Variants of a minibinder against adenosylcobinamide kinase

This site on bacterial adenosylcobinamide kinase asks a binder to handle several kinds of chemistry at once. Aromatic and aliphatic side chains on its helices lie beside charged residues and glycine-rich loops, so a partner has to cover nonpolar surface without leaving polar groups stranded from water. Everything said here about structures and binding comes from computational prediction, not measurement.

The target sequence was: MKRITLVTGGSRSGKSKHALELAVSYHNKAFIATAEPTDDEMRARIELHRRQRDASFFTVEEPIDLLAALKSLSENTEVVVLDCITVWLGNLFYRGKITDGTCPEIDAFLDSLEAPSCHLILVTNEVGMGVIPADAATRLFRDTAGSINQILAELAHEVILTVSGIPMKIK

The starting binder, a helical protein of 73 residues, was: GLTNEELFARLVEAAKDPGKIEEVRDLIYETVGRFMRREEELRAAREEPSPDDRRLAELAKRAHRIFQEVMID

In silico complex, binder last:
């Protein structure tokens, strides 16, 4: 079924586990990993996560251009787990690509969600209020992440909030 | 305000406490944000980075790695 499920929650809330569970029954499954291997330790962590994943997932490692990653998938792909949106936005922010709350990579990805080619399961983090004084760059990222999560929730057919490993359908 | 070193030290300390996830996230954003703002200033002025600027770049790189670790479930 062609649709979008957004899975959100705090760190260590069970978001990624639940997203994988939603994909279990599909045959042709893909996983888009947005973490980038910045050093050997991070590379090893990425590989560990890949090995812990069901071997039936076809994995694409793409920290920047999510639309290109989606386009690289086999036409037979039935479900895509994209984990995670928040890290992806952080990668764009770190590279100085985000201006006025967006960039070409964000626009292209969001445009592609109007007509999903399969079941897309998007994992993101809830962006809370800041607890320290915020400068302009801090506000830019926080506002960008919050705005994108709102847009994704509007586009999604289903929104799931995970809390302490317990999923709750909120849309 | 905090110096760059004080900011990063607070990030490392906060990262030890799972209950401080939102503070960790904000400290990461500020560390990276200072780096981005300084890079834009150097570019606009057509200047080379100082030793302090290079140190900030290193702290921002480390903050970005912490960000990935914290956000990956």
């Amino acid at each position: 079924m062609k649709r979008i499920t957004l899975v959100t929650g705090g760190s260590r809330s069970g978001k990624s586990k639940h997203a994988l569970e939603l994909a279990v029954s599909y045959h042709n499954k893909a996983f888009i990993a947005t973490a980038e291997p910045t050093d050997d330790e991070m590379r090893a962590r990425i590989e560990l996560h890949r090995r812990q994943r069901d071997a039936s997932f076809f994995t694409v490692e793409e920290p920047i251009d999510l639309l290109a990653a989606l386009k690289s998938l086999s036409e037979n792909t039935e479900v895509v787990v994209l984990d995670c949106i928040t890290v992806w936005l952080g990668n764009l922010f770190y590279r100085g690509k985000i201006t006025d709350g967006t960039c070409p990579e964000i626009d292209a990805f969001l445009d592609s969600l109007e007509a999903p080619s399969c079941h897309l399961i998007l994992v993101t983090n809830e962006v809370g209020m800041g607890v320290i004084p915020a400068d302009a760059a801090t506000r830019l990222f926080r506002d960008t992440a919050g705005s994108i999560n709102q847009i994704l929730a509007e586009l999604a057919h289903e929104v799931i909030l995970t809390v302490s490993g317990i999923p709750m359908k909120i849309k | 305000g905090l110096t760059n070193e004080e900011l990063f030290a607070r990030l490392v300390e906060a990262a030890k406490d799972p209950g401080k996830i939102e503070e960790v996230r904000d400290l990461i954003y500020e560390t990276v944000g200072r780096f981005m703002r300084r890079e834009e200033e150097l570019r606009a002025a057509r200047e080379e980075p100082s030793p302090d600027d290079r140190r900030l770049a290193e702290l921002a790189k480390r903050a970005h790695r912490i960000f990935q670790e914290v956000m990956i479930d």

Its second and third helices formed the interface. Each round was compared with the parent, meaning the best design up to that point.

The first round made the swap Q68→H in the binder's third helix. The glutamine hydrogen-bonded to the backbone of target E36 and lay against E36 and M42. Bearing this swap, the binder was predicted to bind less strongly, and the parent was kept. The histidine could not be placed reliably, but a rigid ring may be unable to reach the backbone as the flexible amide did.

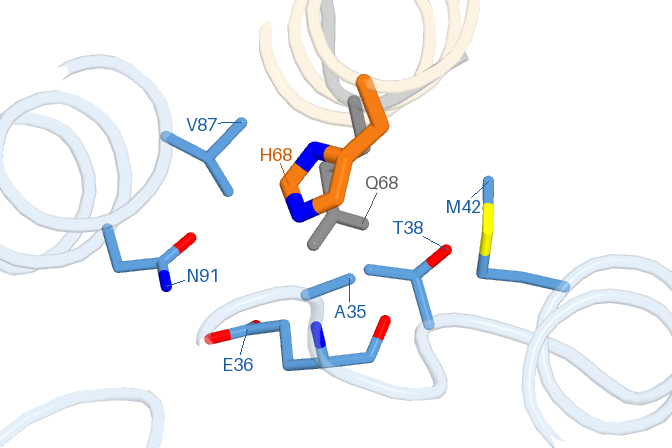
Q68→H near target E36, M42 and V87, with the old side chain in gray, the new one in orange and target residues in blue. These views use one predicted model apiece and draw its polar contacts as dashes; the text goes by what most predictions agree on, which may be fewer bonds.

Next came E23→K in the second helix, where the glutamate only grazed target I132. Predicted binding after the swap was about the same, so E23 stayed. The lysine found no lasting partner, which suggests that charge mattered little at this peripheral position.

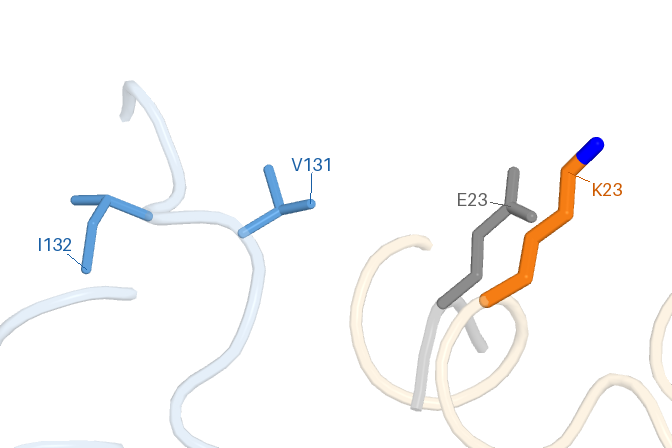
E23→K beside target V131 and I132.

The third round tried M36→L in the second helix, where the methionine rested on target F93 and G96. The variant's modelled engagement with the target intensified greatly, and it became the parent. Leucine touched the same residues. Elsewhere, binder D73 settled against target S16 and hydrogen-bonded to its backbone, while binder I72 left target A35. Leucine has fewer rotatable bonds than methionine and may cover this patch at a smaller cost in flexibility, although the local contacts alone do not explain so large a gain.

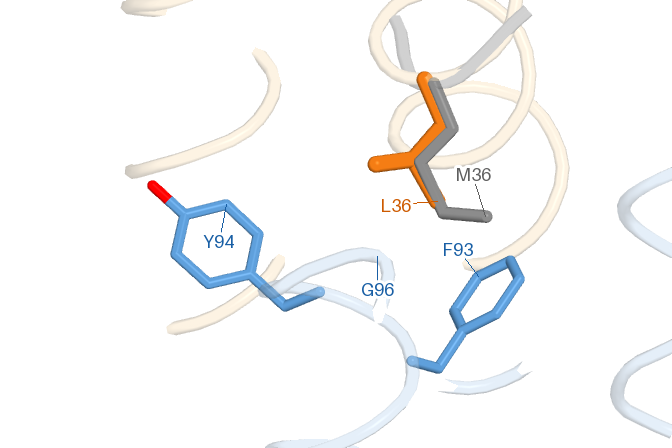
M36→L with target F93, Y94 and G96.

The fourth round combined T3→S, in a binder loop with no steady target contact, and D26→A in the second helix. The aspartate touched target G130 and hydrogen-bonded to the backbone of V131 and I132. With both swaps, the binder was expected to bind with essentially unchanged strength, and neither was kept. Neither new residue held a contact, and binder Q68 lost its packing against target M42. The aspartate's bonds may have only just repaid the cost of stripping water from its carboxylate.

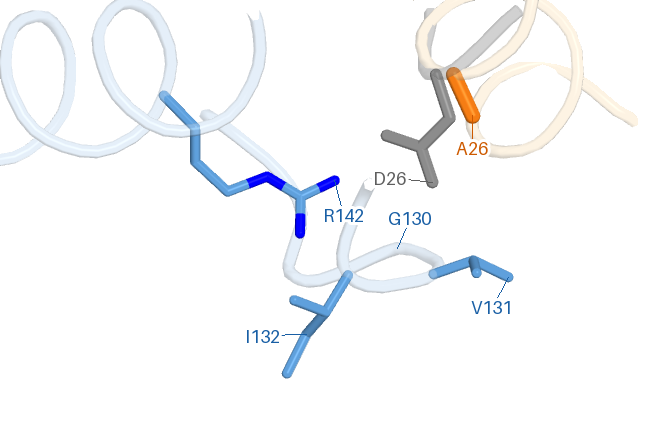
D26→A with target G130, V131, I132 and R142.

The swap E22→G removed a second-helix side chain that brushed target M129 and V131. Computed binding afterward was much the same, and the parent stood. The glycine lay just within reach of target G130. Binder E23 and K61 picked up contacts with target V131 and T38, respectively, while binder D73 stopped packing against target S16, apparently to little net effect.

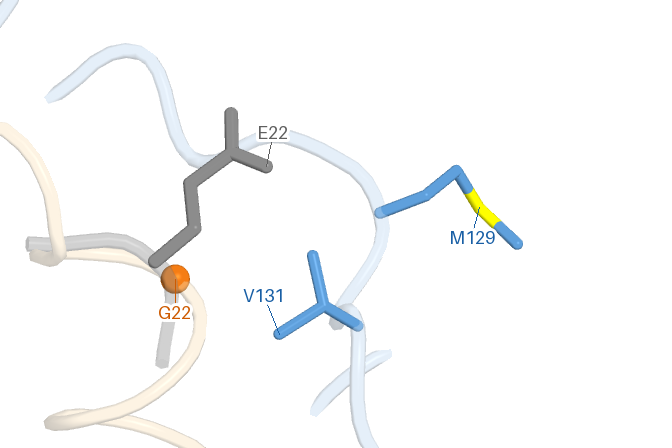
E22→G near target M129 and V131.

One turn along, R25→G replaced an arginine that skimmed the target stretch from E126 to M129. This variant's predicted engagement remained about steady, and the swap was not carried forward. Glycine made no stable contact, and binder D73 lost its hydrogen bonds to the backbone of target R12 and K15 and its salt bridge with K15. Those interactions at the binder's tail therefore seemed to count for little.

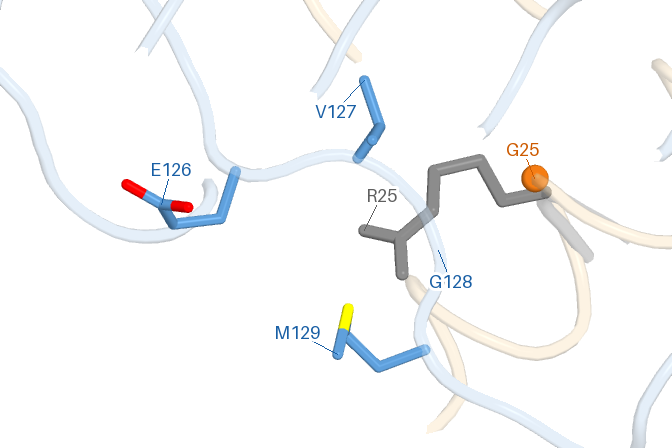
R25→G alongside target E126, V127, G128 and M129.

In the third helix, R65→Q changed an arginine that formed salt bridges with target D39 and E41 and leaned on E41. Carrying glutamine, the binder was predicted to bind about as strongly as before, so R65 remained. The new side chain lay against target T38, and binder D73 lost its bond to the backbone of target K15. Salt bridges exposed to water often contribute little, which may be why these were dispensable.

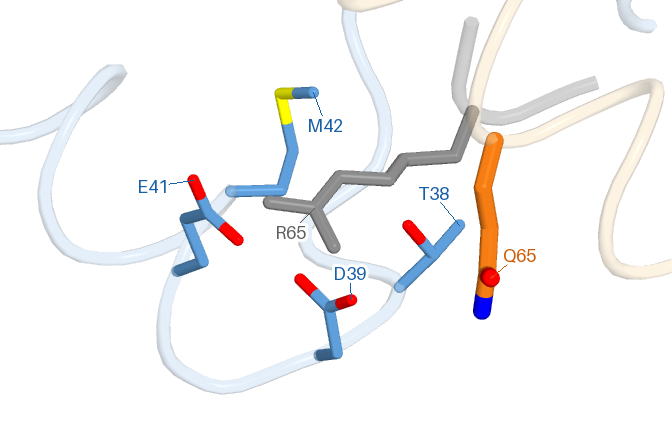
R65→Q with target T38, D39, E41 and M42.

The eighth round made the neighbouring swap H64→S. The histidine hydrogen-bonded to target E36 and N91 and packed against N91 and Y94. Modelled binding after the swap was far weaker, and the parent was retained. The serine's position was too uncertain to interpret. It is probably too short to span the histidine's polar partners, and it has no ring to set against the tyrosine.

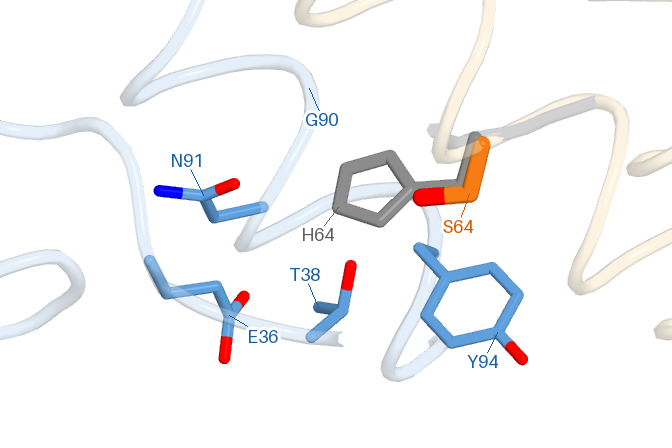
H64→S among target E36, N91 and Y94.

The swap A9→D put a charge on the first helix, where the alanine had no consistent contact with the target. The variant's computed engagement held roughly level, and A9 stayed. Aspartate likewise found no partner, as would suit a position outside the interface, although binder R65 no longer packed against target E41.

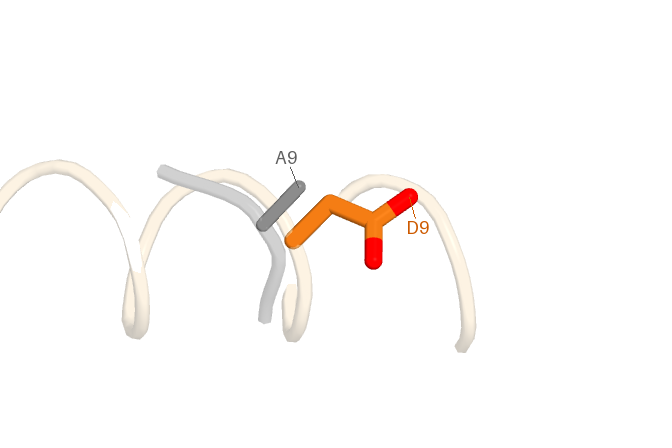
A9→D, with no target residue close enough to be drawn.

The tenth round tried I28→F in the second helix, where the isoleucine made no lasting target contact. Bearing phenylalanine, the binder was predicted to bind far more strongly, and this design, which also carried L36, became the parent. The ring reached target G90 and F93. Glycine leaves room on a helix surface, and the larger side chain plausibly filled that room beside an aromatic neighbour. Binder H64 also gained packing against target E36. The gain came despite binder Y29 leaving target T138, binder R37 losing its salt bridge with target D135, and the backbone of binder V70 losing its hydrogen bond to target S11.

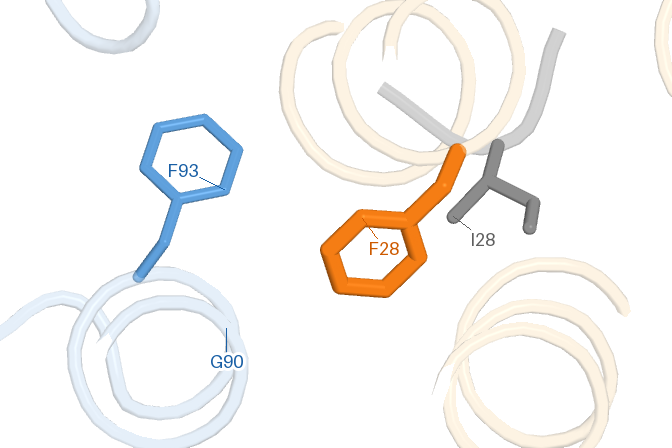
I28→F with target G90 and F93.

E22→G then came up again. In this parent the glutamate hydrogen-bonded to the backbone of target G128 and lay against G128 and M129. Predicted binding after the swap was about the same, and E22 was kept. Glycine only brushed target V127 and G128, but binder L27, Y29 and E30 gained contacts with target I132, R142 and T138, respectively. These adjustments along the helix may have offset the loss.

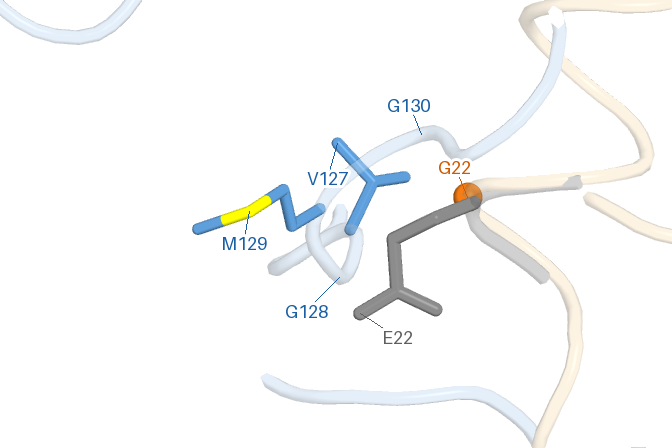
E22→G beside target V127, G128, M129 and G130.

The twelfth round paired F35→R in the second helix with I72→S in the third. The phenylalanine had no steady partner on the target, while the isoleucine rested on target H49. The variant's modelled engagement intensified, and both swaps passed into the new parent. Arginine lay along target Y94 and hydrogen-bonded to its backbone, whereas serine merely grazed target V87. Binder Y29 gained packing against target T138 and R142, and binder D73 formed a salt bridge with target R12. The arginine's reach is one possible explanation, but neither swap was tested alone, so the credit belongs to the pair.

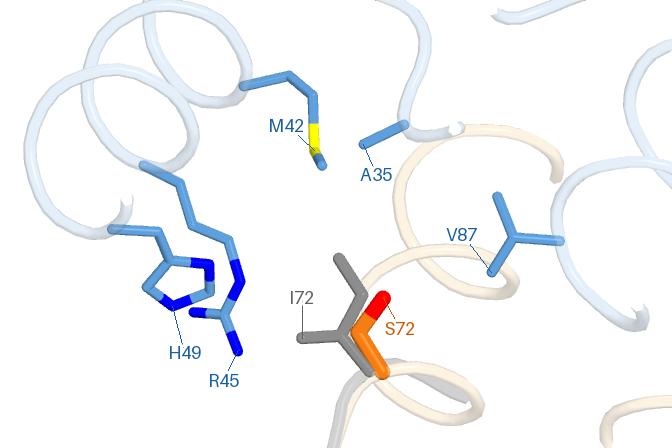
I72→S with target A35, R45, H49 and V87.

D26→A was next made on its own. The aspartate now hydrogen-bonded to the backbone of target V131, touched I132 and formed a salt bridge with R142. With alanine there, the binder was expected to bind with about the same strength, and the parent stood. Alanine held no contact. Binder R25 lost its bond to the backbone of target G128 but also moved clear of the like-charged target R142. Binder I21 and E22 gained packing, while binder Y29 lost some. The gains and losses may have roughly cancelled.

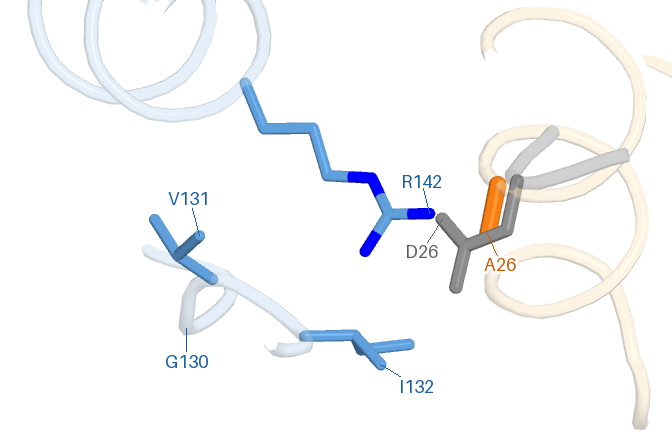
D26→A near target V131, I132 and R142.

At the binder's C-terminus, D73→K reversed the charge of a residue that formed a salt bridge with target R12. Computed binding afterward was essentially unchanged, so D73 stayed. The lysine lay against target R12 despite their like charges, and its backbone hydrogen-bonded to the R12 backbone and to target K15. A mobile terminus can probably trade one set of polar contacts for another cheaply.

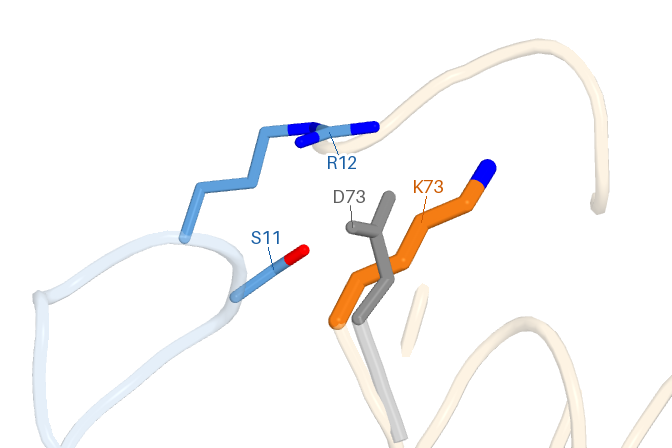
D73→K with target S11 and R12.

The swap I21→Q changed a second-helix residue that sat against target S11. The variant's predicted engagement remained about steady, and the swap was not adopted. Glutamine touched target G10 and S11 and hydrogen-bonded to N125 and to the backbone of S11 and E126. Binder V70 regained its bond to target S11, while binder Y29 left target T138. The new hydrogen bonds probably did little more than replace bonds to water.

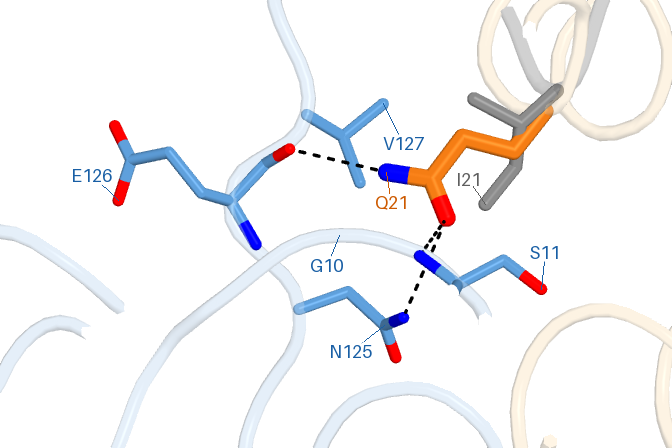
I21→Q among target G10, S11, N125 and E126.

The best design overall was the parent from the twelfth round, carrying I28→F, F35→R, M36→L and I72→S. It was predicted to bind far more strongly than the starting binder, and its interface was modelled with confidence.

Its sequence was: GLTNEELFARLVEAAKDPGKIEEVRDLFYETVGRRLRREEELRAAREEPSPDDRRLAELAKRAHRIFQEVMSD

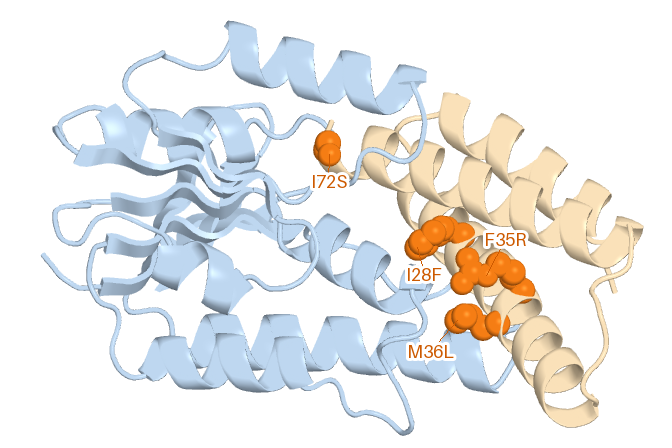
The whole final complex, with the target in pale blue, the binder in pale orange and the side chains that differ from the start as orange spheres.

The predictions favor a binder that covers the target surface around G90, F93, Y94 and G96 with well-fitted nonpolar side chains. On the binder, that means an aromatic ring at position 28 and leucine in preference to methionine at 36. They also favor arginine at 35 together with serine at 72. Binder Y29, V32, F67 and M71 supplied further packing, though none was varied.

On the binder's third helix, the predictions favor histidine at 64, for packing and hydrogen bonding around target N91, and glutamine at 68, to reach the backbone of target E36. The swaps to avoid are serine at 64 above all, and histidine at 68. Binder positions 3, 9, 21, 22, 23, 25, 26, 65 and 73 tolerated the changes tried, so an extra hydrogen bond or salt bridge at the margins should not by itself be taken as a sign of stronger predicted binding.